# Side-chain replacements in a minibinder against a WG repeat protein

A site built from β-strands and loops poses a double chemical problem: a binder must cover its nonpolar side chains while replacing the hydrogen bonds that its polar groups make with water. Here the site belonged to a WG repeat protein from Sphingobacteriaceae, and the binder was a 70-residue miniprotein. All structures and binding outcomes below were computed, not measured.

Target sequence (possibly a single domain): MNENQFVFSNGYTLTFDHPVGQHLIVDDVIIIRLTIPPKEKYDQNVFAFSTSGDFLWRIPRVPLFYEGDDCPYIGLDNHKNGHITLFNWCDTAVIVDAQTGQIIDKYNSK

Starting binder: NPDKDKIVEFTVKFDKDGKVTEIIGVEDEIFKKNFIEGSKDIKFRDPAPEGPKPEKPFRIPYASYLNLLQ

This is the structural model for those sequences.
Amino acid sequence: MNENQFVFSNGYTLTFDHPVGQHLIVDDVIIIRLTIPPKEKYDQNVFAFSTSGDFLWRIPRVPLFYEGDDCPYIGLDNHKNGHITLFNWCDTAVIVDAQTGQIIDKYNSK
Amino acid sequence: NPDKDKIVEFTVKFDKDGKVTEIIGVEDEIFKKNFIEGSKDIKFRDPAPEGPKPEKPFRIPYASYLNLLQ
């Protein structure tokens, strides 16, 4: 089994350019976060799919509270009301709508 | 919300490596551009023993479709 792969229940397989580090299921949306090595600039490492493997959204680039760019996300957490919280390496938390990936809010997570 | 159950159907085409190349069944050029850009780092693979298929039917919620229009 390739660590860069995610297999859906229908057998469809996605291969990413980095290992799958975490996934969540929220209201029939599968959110996948890739593990990015330290110091690598890669900030769009969160994707969402239907339960059938249909691509729905990729996290858009988000201005951060601190100077720095391309900071990867290092954690996902279920929020409320069909939202998720994404924690990035540069001390920014981003709340998104799980269905659409729309940014609802952000805050300093330090 | 009366739109929550609406589904948008279209066909996604792939190259031999499993990368998205074309969207069939949606006319909006902004949607197609955003879909291709967002999926560019993903390789899609059908489990079929005869090899990967060049296309897949997609069914996505209307809210997800609207987000990719912008």
């Amino acid at each position: 089994m390739n660590e860069n792969q995610f297999v859906f229940s229908n057998g469809y397989t996605l291969t990413f350019d980095h290992p799958v580090g975490q996934h969540l299921i929220v209201d029939d949306v599968i959110i996948i976060r890739l593990t990015i090595p330290p110091k690598e600039k890669y900030d769009q490492n969160v994707f969402a799919f239907s339960t059938s493997g249909d691509f729905l959204w990729r996290i858009p680039r988000v201005p951060l509270f601190y100077e720095g760019d391309d900071c990867p996300y290092i954690g996902l957490d279920n929020h409320k009301n069909g939202h998720i919280t994404l924690f990035n390496w540069c001390d920014t938390a981003v709340i998104v709508d799980a269905q659409t990936g729309q940014i609802i809010d952000k805050y300093n997570s330090k | 919300n009366p739109d929550k159950d609406k589904i948008v159907e279209f066909t996604v085409k792939f190259d031999k490596d499993g990368k998205v190349t074309e969207i069939i069944g949606v006319e909006d050029e902004i949607f197609k551009k955003n879909f291709i850009e967002g999926s560019k780092d993903i390789k899609f693979r059908d489990p079929a023993p005869e090899g990967p298929k060049p296309e897949k039917p997609f069914r996505i919620p209307y809210a997800s479709y609207l987000n990719l229009l912008q």

Each trial edited the running best, initially the starting binder. Replacements were carried forward only where stated.

1. Predicted affinity following K56R and I60L turned out lower. Like the lysine, Arg56 lay against target Tyr12, hydrogen-bonded to the Ser52 backbone and paired with Asp54. Leu60 still met target Leu56, so the contacts did not explain the loss.

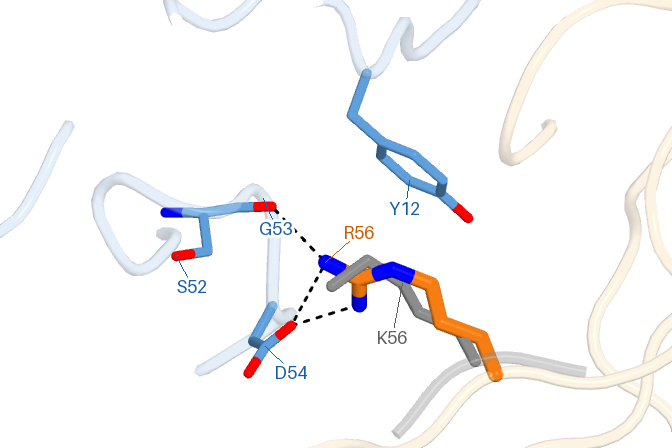
K56R beside target Tyr12, Ser52 and Asp54, with the old side chain gray, the new one orange and target residues blue. Dashes in these pictures mark polar contacts in a single prediction; only those that persist from model to model count as bonds in the text.

2. With F35Q, F44Y, K56M and P61R, the modelled complex seemed far more loosely bound. Gln35 largely withdrew from target Phe55, Tyr44 lost target Tyr12, and Met56 gave up the lysine's polar bonds. A new salt bridge from Arg61 to target Asp28 apparently could not compensate.

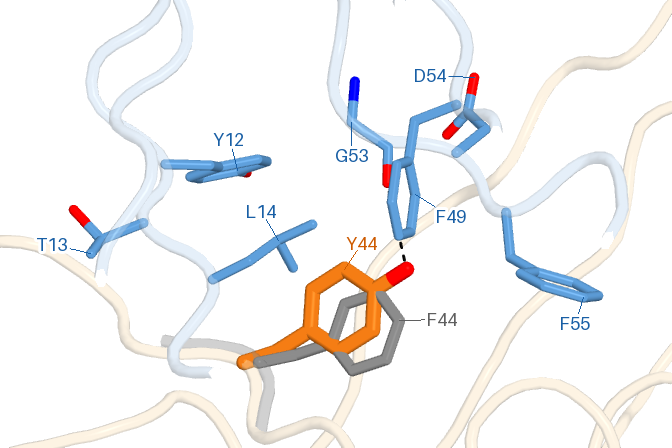
F44Y among target Tyr12, Leu14, Phe49 and Gly53.

3. Edited by D46Y and F58W, the binder was predicted to bind much less strongly. Loop residue 46 lost its hold on target Tyr12. Trp58, in strand 4, stayed against target Asp54 and Phe55 and added a hydrogen bond to the latter's backbone. Either the lost loop contact or the bulkier ring may have been responsible.

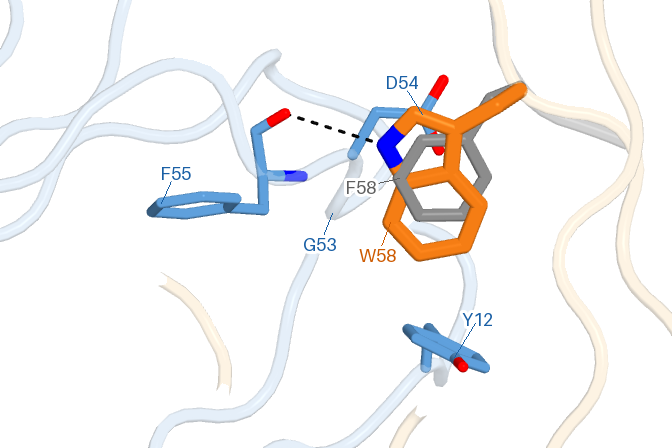
F58W beside target Asp54 and Phe55.

4. Following I42M and R59D, the binder was expected to bind far less tightly, and it could not be placed reliably. Loop residue Ile42 had occupied a hydrophobic patch of target Leu14, Phe16, Phe47 and Phe49, while the Arg59 backbone had bonded to target Asp54. Flexible methionine may have fitted poorly, or the new carboxylate may have repelled Asp54.

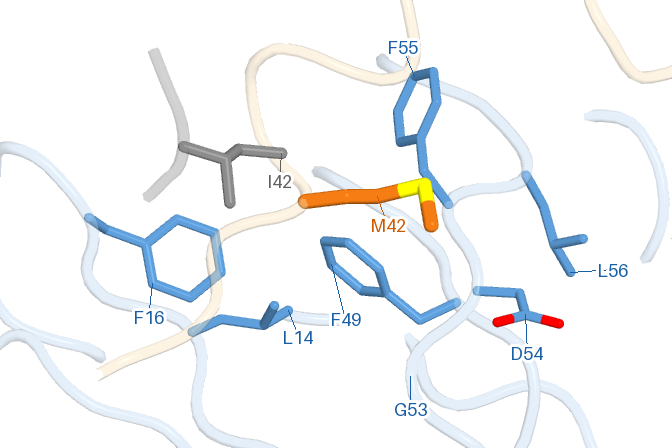
I42M, laid onto the earlier design's pose, near target Leu14, Phe16 and Phe49.

5. For A48S and N67R, the predicted outcome was a gain of affinity. In helix 2, Arg67 gave up a hydrogen bond to the target Thr100 backbone but lay against both Thr100 and Gln102. Loop residue 48 made no lasting contact before or after, so arginine's longer reach was a plausible, unproven cause. Both replacements were carried forward.

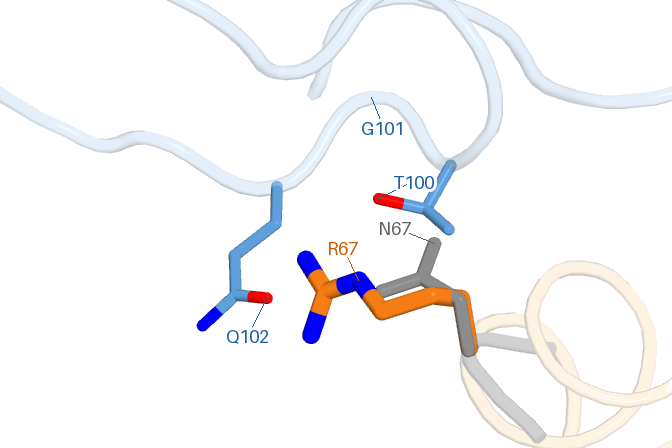
N67R beside target Thr100, Gly101 and Gln102.

6. Computed affinity following R45S and S64A turned out essentially unchanged. Ser45 preserved the pairing of strand 3 with target Thr13, as a bond between backbones allows, and added another hydrogen bond. Ala64 lost serine's bond to the target Gln99 backbone, which suggested that it was dispensable or offset.

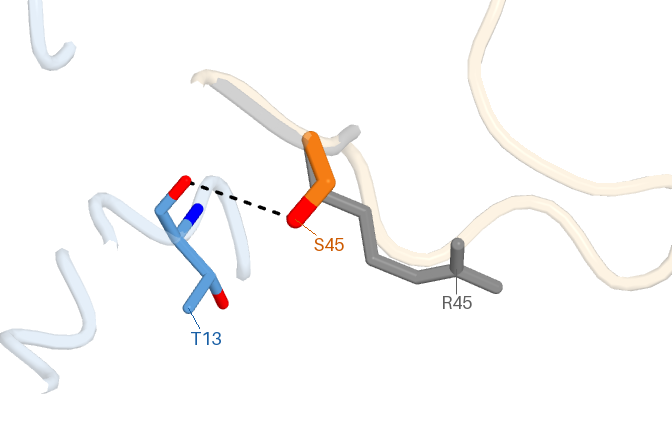
R45S beside target Thr13.

7. With S39R and D46L, the modelled complex seemed much more loosely bound, and its arrangement was uncertain. Ser39, in helix 1, had rested against target Phe55, and Asp46 against target Tyr12. Arginine may have been too large for the serine's place, although the leucine could also have contributed.

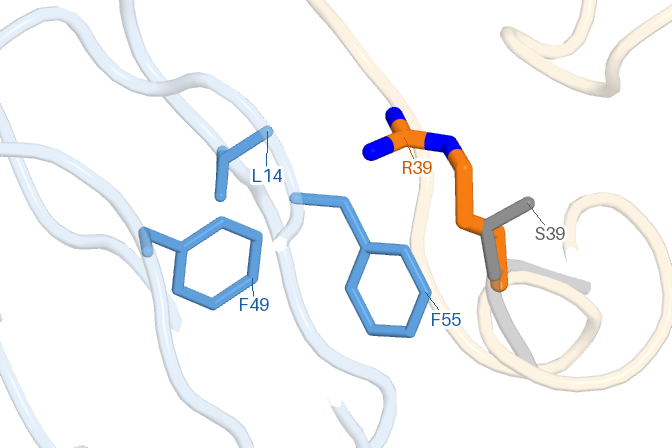
S39R near target Leu14, Phe49 and Phe55.

8. Edited by G38D, K56E, F58L and A63Q, the binder was predicted to bind far less strongly. Glu56 faced target Asp54 with a like charge where there had been a salt bridge, and Leu58 no longer reached target Phe55. The backbone pairing of Arg45 with target Thr13 also disappeared. These losses probably outweighed the new contacts made by Asp38 and Gln63.

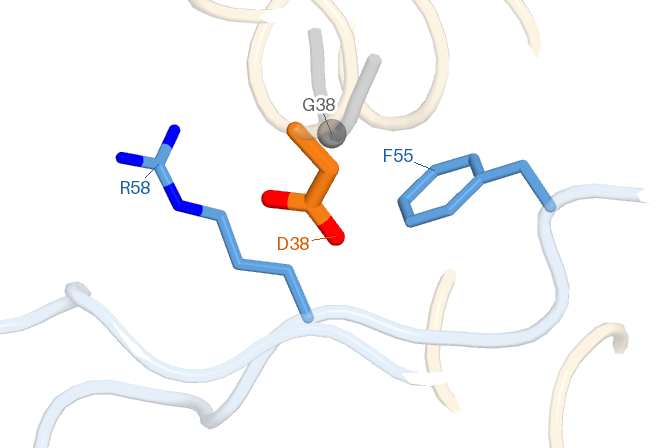
G38D beside target Phe55 and Arg58.

9. Following I42V and L68F, the binder was expected to bind more tightly. The smaller Val42, still β-branched, kept isoleucine's hydrophobic partners, and binder Phe44 now reached target Phe49. In helix 2, Phe68 settled against target Phe55 and Leu56, where leucine had only grazed Leu56. Either replacement could have improved the nonpolar fit, and both were carried forward.

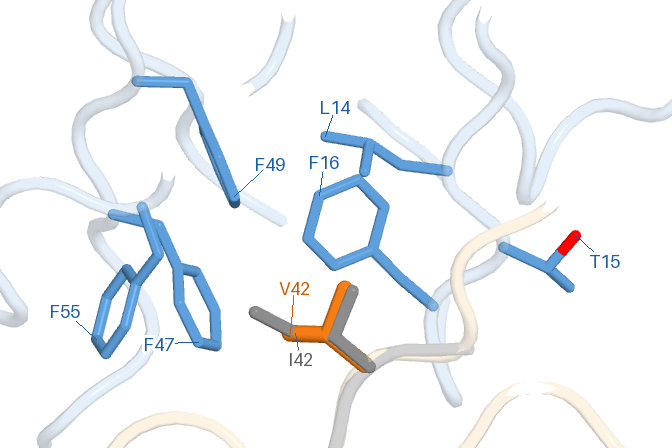
I42V among target Leu14, Phe16, Phe47 and Phe49.

10. For G38A, K43R, A63L and S64A, the prediction was a gain of affinity. Ala38, in helix 1, met target Phe55 and bonded through its backbone to target Arg58. Arg43 kept its strand pairing with target Thr15 and added a salt bridge to target Asp17, an acid that lay close to the binder's own Asp41. Leu63 and Ala64 hardly met the target, making the first two replacements the likelier contributors. All four were carried forward.

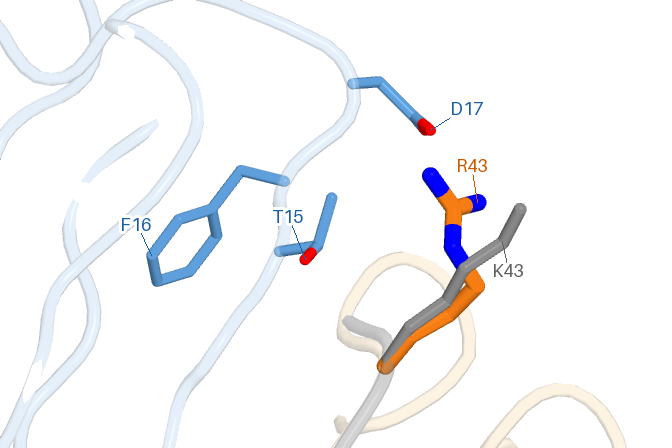
K43R beside target Thr15, Phe16 and Asp17.

11. Predicted affinity following D41S and A64R turned out much lower. Ser41 hydrogen-bonded to target Asp17, Tyr42 and Arg58 but surrendered the salt bridge to that arginine. Arg64 reached target Leu56, while binder Arg67 lost target Thr100. The missing charge pair or crowding beside helix 2 could have been responsible.

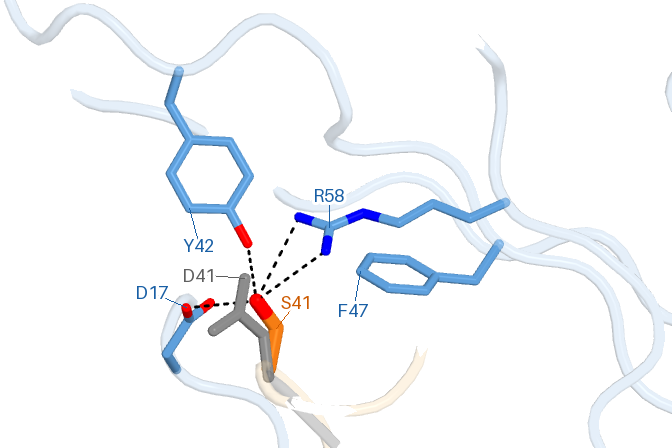
D41S among target Asp17, Tyr42, Phe47 and Arg58.

12. With D46E and F58V, the modelled complex seemed more loosely bound. Glu46 only brushed target Tyr12, and Val58 kept target Asp54 but fell short of Phe55. Reduced cover of these aromatic rings was the probable cost.

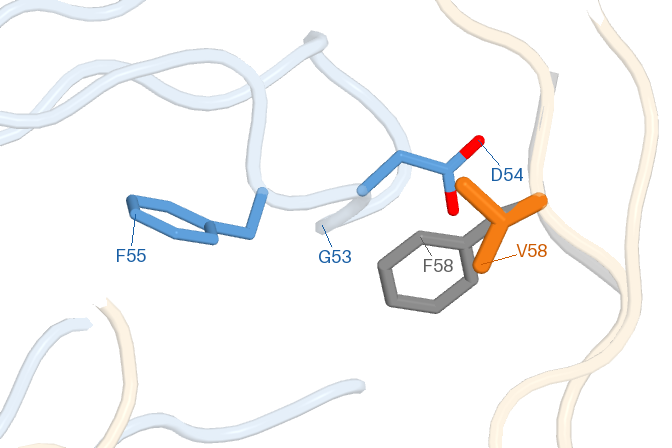
F58V beside target Gly53, Asp54 and Phe55.

13. Edited by R45K and D46N, the binder was predicted to bind about as strongly as the running best. Lys45 maintained the backbone pairing with target Thr13, and Asn46 still rested on target Tyr12. Position 46 therefore appeared not to need a negative charge.

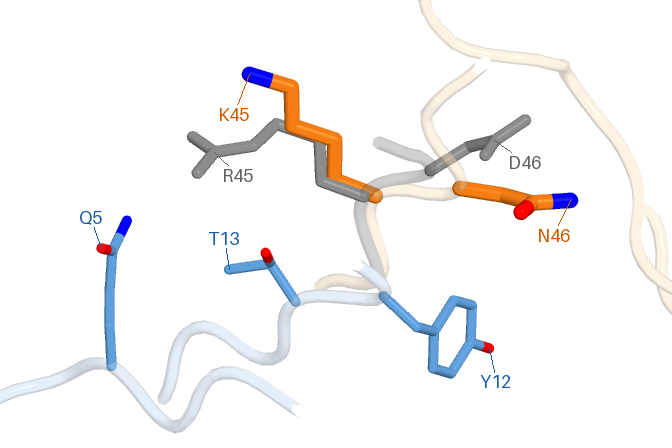
R45K and D46N near target Gln5, Tyr12 and Thr13.

14. Following D46Y and R67N, the binder was expected to bind about as tightly as before. Tyr46 lay against target Tyr12 and bonded to the Gly53 backbone, while Asn67 recovered its bond to the target Thr100 backbone. Tolerance of Tyr46 cast suspicion on Trp58 in trial 3, although the surrounding sequence had since changed.

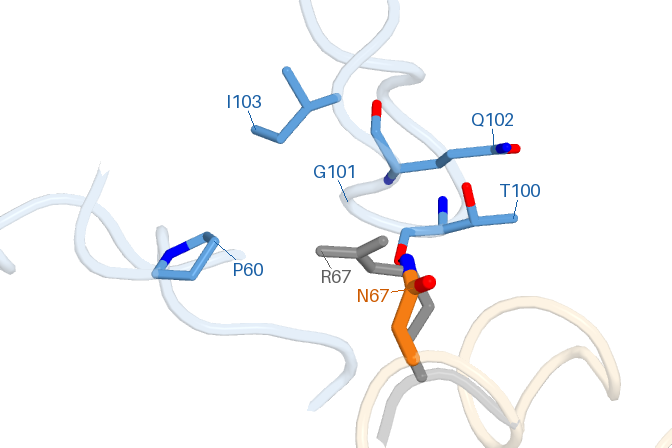
R67N beside target Thr100, Gly101 and Gln102.

15. For S39A, R45Y, F58V and R67K, the predicted outcome was a loss of affinity. Ala39 and Tyr45 preserved the earlier contacts, but Lys67 lost target Thr100 and Val58 again lost target Phe55. The parallel with trial 12 pointed to the valine without isolating it.

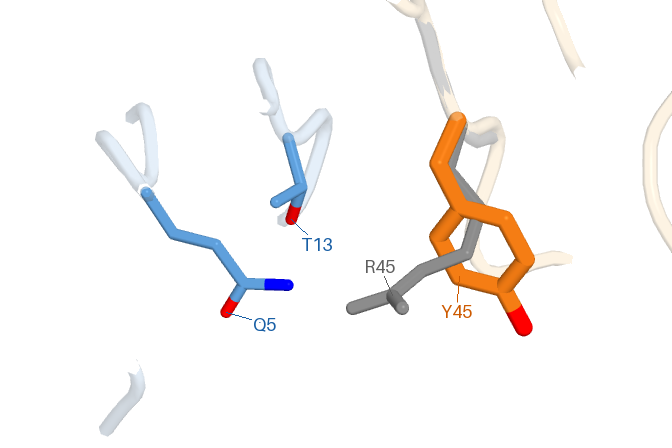
R45Y near target Gln5 and Thr13.

16. Computed affinity following R45L, D46F, F58R and L63T turned out far lower. No dependable arrangement emerged, so new contacts could not be assigned. Putting a charge in place of the ring that had covered target Phe55 was one plausible cause.

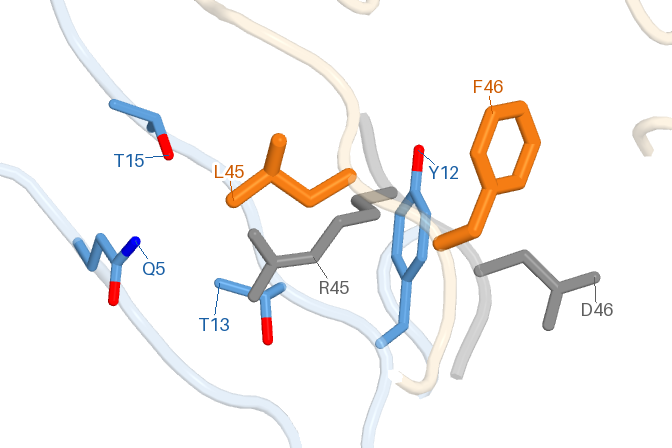
R45L and D46F near target Tyr12, Thr13 and Thr15.

17. With A38D and F68M, the modelled complex seemed about as tightly bound. Asp38 lay against target Phe55 and Arg58, whereas Met68 only skimmed target Phe55 and Leu56. Either the effects cancelled, or Phe68 mattered less than its contacts suggested.

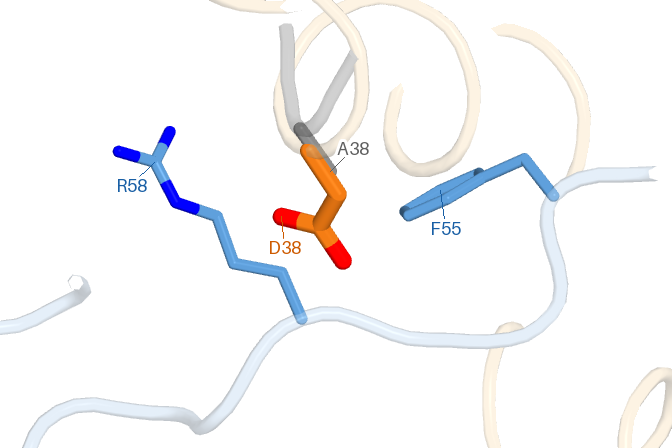
A38D beside target Phe55 and Arg58.

18. Edited by F58Y and R67L, the binder was predicted to bind about as strongly as the running best. Tyr58 retained the packing against target Asp54 and Phe55 and bonded to the Phe55 backbone, while Leu67 shifted to target Trp57 and Gly101. Binder Arg59 lost its bond to target Asp54, but a ring of phenylalanine's size apparently still suited position 58.

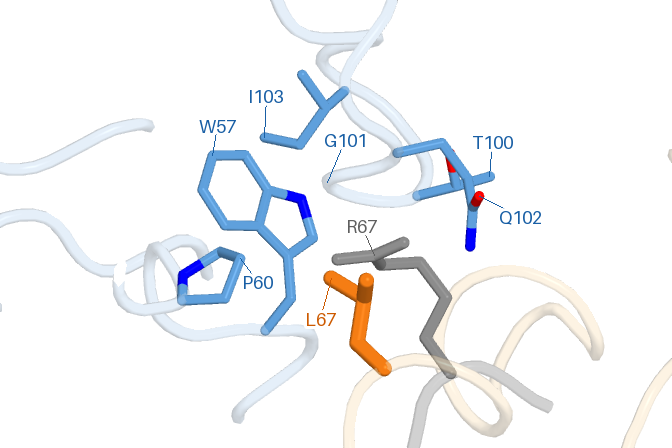
R67L near target Trp57, Thr100, Gly101 and Gln102.

The overall best design came from trial 10 and was predicted to bind far more tightly than the starting binder, with a confidently modelled interface. It carried G38A, I42V, K43R, A48S, A63L, S64A, N67R and L68F.

Final binder: NPDKDKIVEFTVKFDKDGKVTEIIGVEDEIFKKNFIEASKDVRFRDPSPEGPKPEKPFRIPYLAYLRFLQ

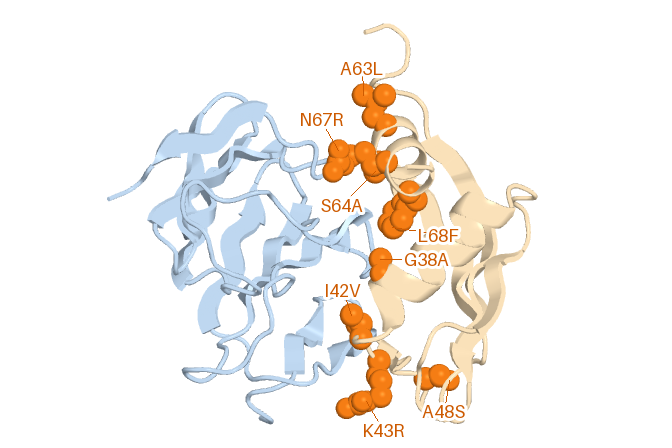
The whole final complex, with the target pale blue, the binder pale orange and side chains that differ from the start as orange spheres.

Against this target, the predictions favored a closely fitted hydrophobic center. Binder Val42 and Phe44 covered the patch around target Leu14 and Phe49. Target Phe55 was surrounded by the binder's Phe35, Phe58 and Phe68 and by small residues at 38 and 39. Position 58 did best with phenylalanine or tyrosine.

Around this center, the predictions favored backbone pairing from binder positions 43 and 45, together with complementary charges: Asp41 for target Arg58, Arg43 for target Asp17, and Lys56 for target Asp54. Binder positions 45, 46 and 67 accepted several kinds of side chain.

Weaker predicted binding accompanied removal of the charge at 41, any tested replacement of Lys56, methionine at 42, arginine at 39 or 64, and aliphatic residues, arginine or tryptophan at 58. These were the choices to avoid, with the caution that each was tested only alongside other replacements.